# Side-chain choices for a minibinder against a Sphingomonas histidine kinase

The binder covers a surface of a Sphingomonas histidine kinase that has two parts. One is a long loop near the start of the chain, rich in leucine and proline. The other is a neighboring group of strands that mixes small, aromatic and charged side chains.

Target sequence, possibly a single domain of the kinase: MFVQPLPGSGLCARDPLIPLPAAWECDLDTNAIRWSPGVYDLFGIPRGAPVTRDDIVAMYTPESRGLLEAVRSRAIAEGGSFTIDVQIQRRDGAVRRMRLTADVQFEQGRPVRLYGTKLDVTDE

Starting minibinder, 91 residues long: NDEEIKVIEGANLEELKEILIRIYTVLKKLKKASGDKKRIKRRISYLIKLIKYVRKTRKKIAKKDPSEDVRAFGKQIKYVYRAAKKARAAL

A model of the two together, with the target as the first chain:
């Protein structure tokens, strides 16, 4: 196993490592979602289970849905990126706060993909 | 220093992921730190430098292996880079 300390890091061998935010993407023509395993875990959905954008957006609180759609529409129109904190409610009732990052990928001047990371920030 | 950069430049994908996890862990620790803000800012600046080399090495790997795994890792690098920049700016 490759493990080297970073000089000047202040990280000791016993420090718990913090996992990276989980990656996701969404096809803008089909709304097909592709998730890394950590995103399934965040939503409390079995890894690899079929997910549709409509089902996932329904798990956001109404206020968070409004925020998401506003920033998403702006990013797609202007070619920008966004980071927002939103609330979701898992199917088991648990409420989680999620930091959602997104960038827009263009092909031939047309927006084709939204992609980024999702991180559980409930305890921040 | 040059040794850490050489390690990053020679890393395969799994090693590069481990390096980024450690950078992210150090960043989170620095965000909670109290004390000399100038020293903390310098340490975050060094992490940003390392992240740039992680990004460069990922691009080299992606030329040989443009897999979804390599592409997903690119998204994680982007997040950590932005988090480091934001943390430094807040100081």
């Amino acid at each position: 196993m490759f493990v080297q300390p970073l000089p000047g890091s202040g990280l000791c061998a016993r420090d718990p490592l913090i996992p990276l935010p989980a990656a996701w993407e969404c096809d803008l023509d089909t709304n097909a979602i592709r998730w890394s395993p950590g995103v399934y875990d965040l939503f409390g959905i079995p890894r690899g289970a079929p997910v549709t954008r409509d089902d996932i957006v329904a798990m956001y609180t109404p206020e968070s849905r409004g925020l998401l759609e506003a920033v998403r529409s702006r990013a797609i129109a202007e070619g920008g990126s966004f980071t927002i904190d939103v609330q979701i409610q898992r199917r088991d009732g648990a409420v989680r706060r999620m930091r959602l990052t997104a960038d827009v990928q263009f092909e031939q001047g047309r927006p084709v993909r939204l992609y980024g990371t999702k991180l559980d920030v409930t305890d921040e | 220093n040059d040794e850490e950069i050489k390690v990053i430049e020679g890393a395969n994908l799994e090693e590069l992921k481990e390096i980024l996890i450690r950078i992210y862990t150090v960043l989170k620790k620095l965000k909670k730190a109290s004390g000399d803000k100038k020293r903390i800012k310098r340490r975050i600046s060094y992490l940003i430098k390392l992240i740039k080399y992680v990004r460069k090495t990922r691009k080299k790997i992606a030329k040989k292996d443009p897999s979804e795994d390599v592409r997903a890792f690119g998204k994680q690098i982007k997040y950590v880079y932005r988090a480091a920049k934001k943390a430094r700016a807040a100081l």

Broadly, the binder's helix 2 lies along the loop and its helix 4 faces the strands. All complexes here are computed models, and the binding outcomes are predictions drawn from them rather than measurements. Each trial edits the incumbent, meaning the best design so far, and is compared with it.

## 1. A72F

What happens when A72F puts an aromatic ring on helix 4?

Result: The replacement is predicted to be very helpful. The binder's alanine only grazes target A23, whereas phenylalanine lies against target A23, W24, E25, R34, W35 and S36. The ring probably covers surface that a methyl group cannot reach, including the carbon stems of charged side chains. This variant becomes the incumbent.

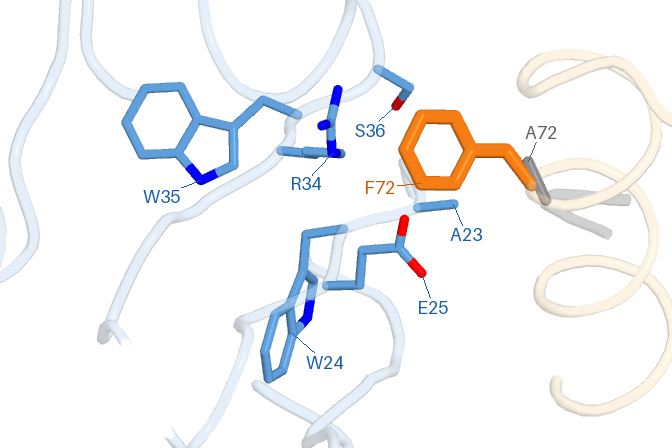
A72F is shown with the old side chain in gray, the new one in orange, and target A23, W24, E25, R34, W35 and S36 in blue. Each close-up shows one of several predicted models, with close polar atoms joined by dashes; the text goes by what most predictions agree on, which may be fewer bonds.

## 2. E68Y

How does a second ring fare, placed one turn away by E68Y?

Result: It is predicted to be very harmful. The binder's glutamate forms a salt bridge with target R34, despite sitting near the negative target E25. Tyrosine touches both but cannot form that bridge, and binder R71 now lies near the like-charged target R113. The charge pair seems to be worth more than the added packing.

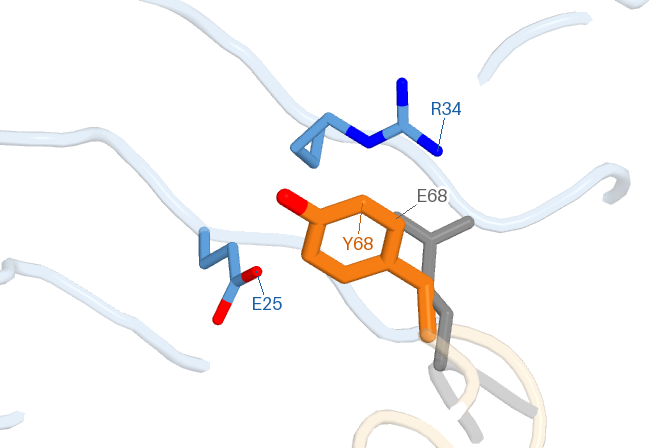
E68Y appears beside target E25 and R34.

## 3. E4V

What follows when E4V removes a charge from helix 1?

Result: This replacement is predicted to be harmless, with no real gain, so the incumbent stays. Glutamate rests on target L6 and P7 and hydrogen-bonds to the backbone of target G8. Valine keeps only the P7 contact, suggesting that the others contribute little.

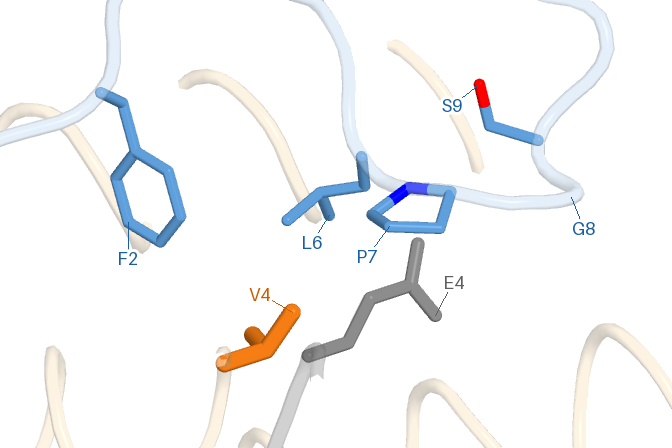
E4V is drawn with target F2, L6, P7, G8 and S9.

## 4. R22K and T25K

What do two lysines, R22K and T25K, do on helix 2?

Result: Together they are predicted to be strongly harmful. Binder R22 hydrogen-bonds to the backbone of target F2 and touches target V3 and L11. Binder T25 sits against target L17 and I18 and bonds to the I18 backbone. The lysines only brush the loop, and binder Y24 loses contact with target P19. Lysine likely matches neither arginine's broad bonding group nor threonine's short reach, but the two effects cannot be separated.

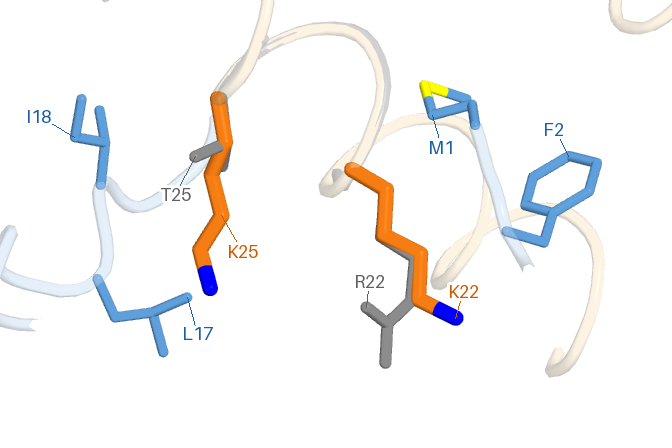
R22K and T25K are shown near target M1, F2, L17 and I18, with the old binder laid onto the new pose.

## 5. E3L and L20W

How does the design respond to E3L on helix 1 with L20W on helix 2?

Result: The pair is predicted to be very harmful. In the incumbent, binder E3 has no consistent partner on the target, while binder L20 meets the target's own L20. The variant cannot be placed reliably on the target, so its contacts offer no explanation. Tryptophan may be too bulky for the leucine pairing, though E3L could also contribute.

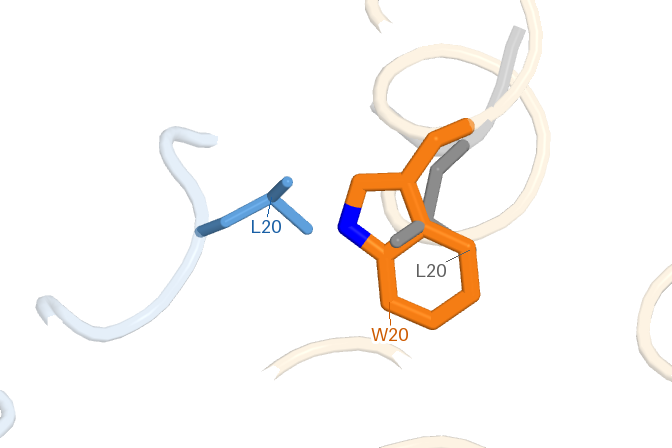
Binder L20W is shown beside target L20, with the variant laid onto the earlier design's pose.

## 6. E4M

Does a long, flexible, nonpolar side chain matter on helix 1, as in E4M?

Result: The prediction is essentially unchanged, and the incumbent remains. Methionine preserves the packing against target L6 and P7 but gives up the hydrogen bond to target G8, which again looks dispensable.

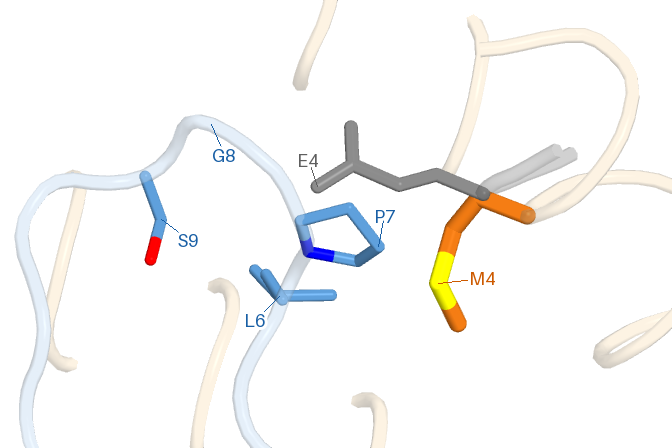
E4M appears with target L6, P7, G8 and S9.

## 7. E4D and Q76N

What if E4D and Q76N each shorten a side chain by one carbon?

Result: The combination is predicted to be very harmful. Binder D4 still touches target L6 and bonds to target G8. On helix 4, binder Q76 lies against target L20 and hydrogen-bonds to the backbone of target P21, but asparagine scarcely reaches either. Binder K75 also loses target Y115, and binder K78 loses its salt bridge with target D103, although binder V80 gains contact with target L20. Given the tolerance of position 4 so far, Q76N is the likelier cause.

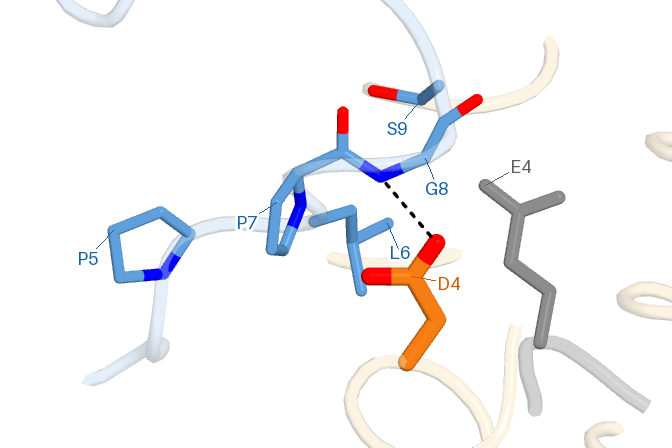
E4D is drawn with target P5, L6, P7, G8 and S9.

## 8. R71N

What is the effect of R71N, which puts a short, neutral side chain on helix 4?

Result: It is predicted to be harmless but does not displace the incumbent. The salt bridge from binder R71 to target E25 disappears, as does the contact of binder F72 with E25. Meanwhile, binder E68 settles against target R34 and is no longer close to the like charge of E25, which may compensate.

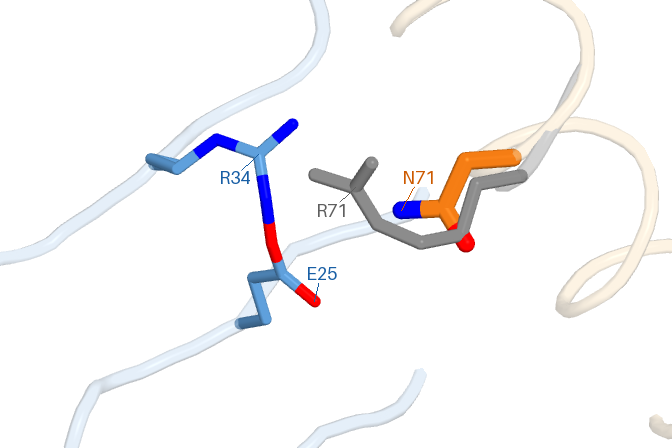
R71N is shown next to target E25 and R34.

## 9. E4D and R71P

How does E4D fare when combined with a proline on helix 4, R71P?

Result: The pair is predicted to be neutral and is not carried forward. Binder D4 keeps only target L6, and binder P71 makes no lasting contact. Proline often disturbs helices, yet seems tolerated here. Since E4D is acceptable in this pairing, suspicion in trial 7 falls further on Q76N.

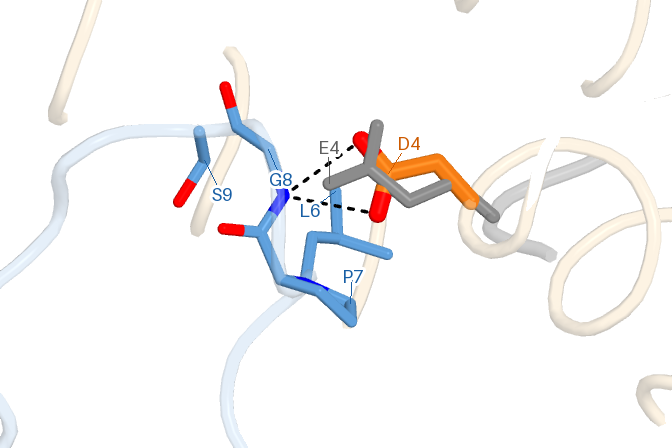
E4D appears alongside target L6, P7, G8 and S9.

## 10. Y24H

What happens when Y24H gives helix 2 a smaller ring?

Result: The replacement is predicted to be harmless, leaving the incumbent in place. Tyrosine spans target I18, P19, L20 and P21. Histidine loses both prolines but adds a hydrogen bond to the I18 backbone, plausibly an even trade.

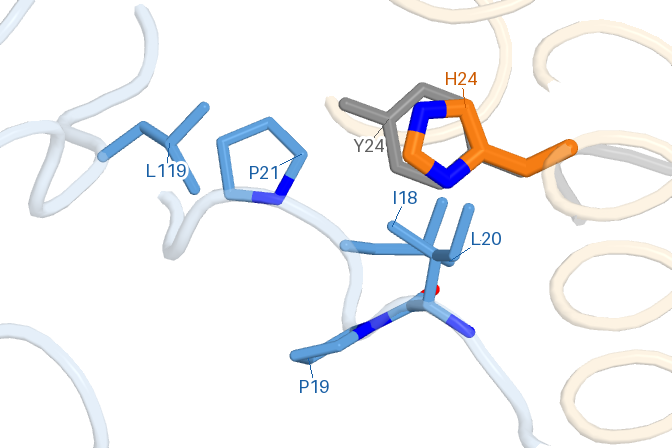
Y24H is drawn with target I18, P19, L20, P21 and L119.

## 11. K29Y

Does exchanging a charge for a ring matter further along helix 2, in K29Y?

Result: Little predicted difference emerges, so lysine stays. Its salt bridge with target D15 gives way to tyrosine packing against target L11, while binder R43 gains contact with target S9. The new packing may offset the lost charge pair.

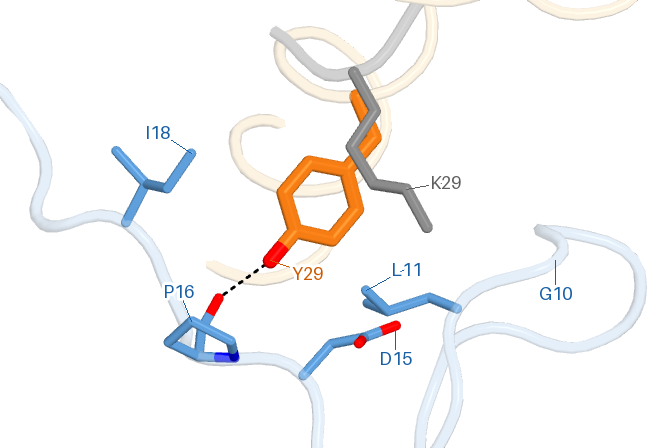
K29Y is shown among target G10, L11, D15, P16 and I18.

## 12. V80F

What does a larger hydrophobic side chain, V80F, do on helix 4?

Result: It is predicted to be very harmful. Valine only skims target L20, while phenylalanine presses against target L20 and P21. Binder Y79 gains target T117, and binder K75 loses target A23. These contacts do not clearly explain so large a setback, though the ring may crowd the helix out of its preferred position.

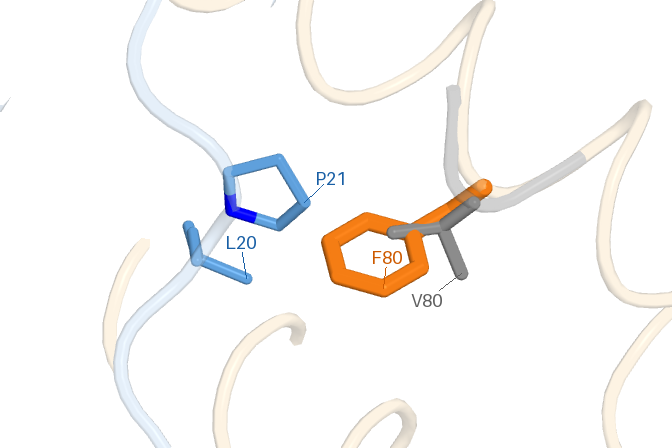
V80F appears beside target L20 and P21.

## 13. I19L and I21K

What comes of replacing two isoleucines on helix 2, through I19L and I21K?

Result: The pair is predicted to be helpful, and both replacements enter the incumbent. Binder position 19 switches from target L6 to target V3. Binder K21 touches target L17 and L20 just as isoleucine does, presumably using its carbon stem while its charge stays in water. The contacts show no obvious source of the gain, and neither replacement can be credited alone.

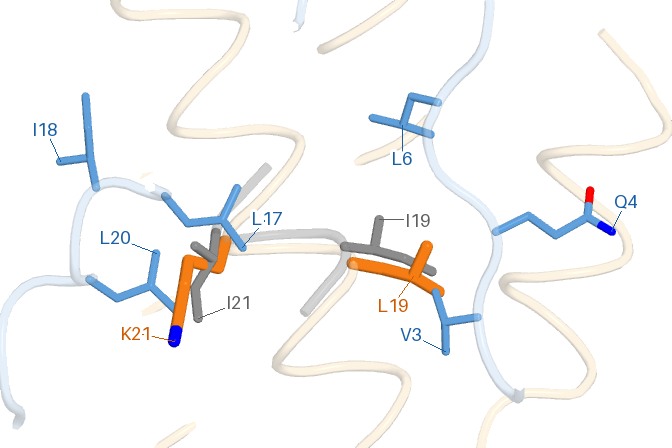
I19L and I21K are drawn with target V3, Q4, L6, L17, I18 and L20.

## 14. K78M

What if K78M keeps a long side chain on helix 4 but removes its charge?

Result: This change is predicted to be strongly harmful. Lysine forms a salt bridge with target D103 and a hydrogen bond with target Y115, whereas methionine finds no stable partner. The charged tip appears to be what counts, and a new bridge from binder K28 to target E124 does not make up for it.

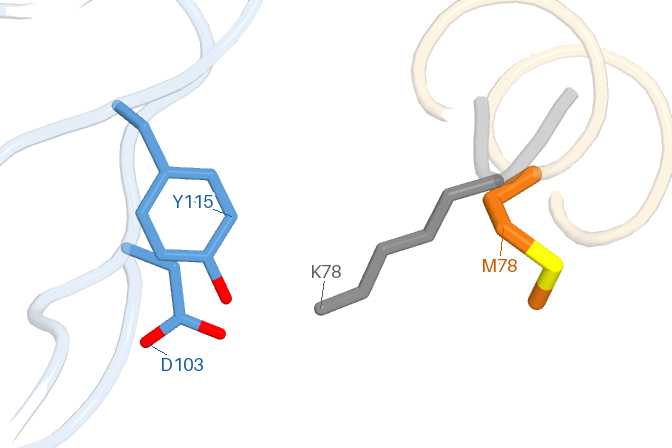
K78M is shown with target D103 and Y115.

## 15. K75Y

How does K75Y fare, one turn earlier on the same helix?

Result: Tyrosine is predicted to be helpful and joins the incumbent. It keeps lysine's contacts with target A23 and Y115, adds target W24, and exchanges the salt bridge with target E25 for a hydrogen bond. A ring with a polar tip seems well suited to this mixed surface. Farther away, binder V7 and L19 gain contact with target F2, which may also contribute.

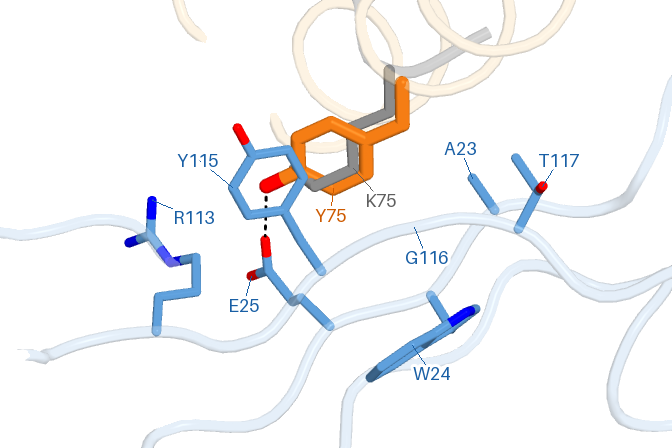
K75Y appears with target A23, W24, E25, R113, Y115, G116 and T117.

## 16. F72N and Y75N

What happens when F72N and Y75N put small polar side chains on helix 4?

Result: Together they are predicted to be very harmful, and the incumbent stands. Binder N72 retains only target A23, and binder N75 only target Y115. Asparagine is probably too small to cover the strands as the rings do. This agrees with trials 1 and 15, although the loss cannot be divided between the positions.

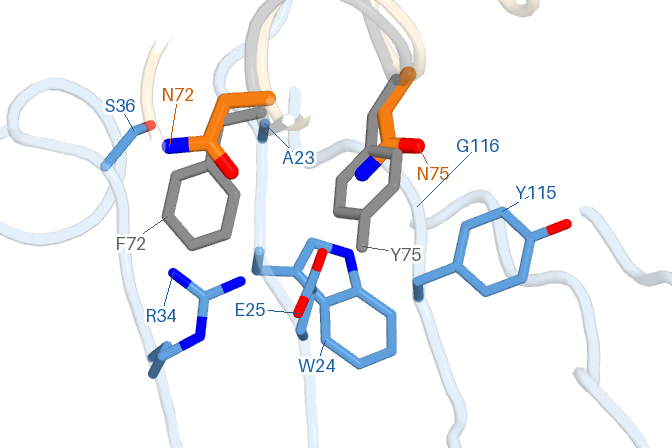
F72N and Y75N are drawn with target A23, W24, E25, R34, S36, Y115 and G116.

## The final design

The best design overall carries A72F, I19L, I21K and K75Y. It is predicted to be far better than the starting binder, and its interface is modeled with confidence.

Final sequence: NDEEIKVIEGANLEELKELLKRIYTVLKKLKKASGDKKRIKRRISYLIKLIKYVRKTRKKIAKKDPSEDVRFFGYQIKYVYRAAKKARAAL

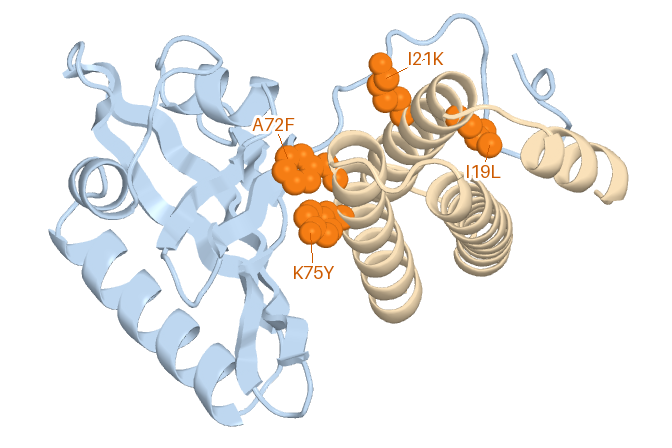
The whole final complex shows the target in pale blue, the binder in pale orange, and the side chains that differ from the start as orange spheres.

## What this target wants from a binder

Over the strands, the predictions favor aromatic side chains at binder positions 72 and 75, with phenylalanine at 72 giving the largest gain. Around them, they favor specific polar partners: glutamate at 68 for target R34, lysine at 78 for target D103 and Y115, and probably glutamine at 76 to reach the backbone of target P21.

Along the loop, the favored binder has L19, L20, K21, R22 and T25, which supply nonpolar packing and, through T25, a hydrogen bond to the target backbone. The evidence for these comes from paired replacements. Binder positions 4, 24, 29 and 71 accept the alternatives tried, so not every modeled salt bridge or hydrogen bond needs preserving.

The predictions argue against tyrosine at 68, phenylalanine at 80, removing the charge at 78, and shrinking the rings at 72 and 75. With less certainty about the individual cause, they also disfavor tryptophan at 20, lysines at 22 and 25, and a shorter side chain at 76.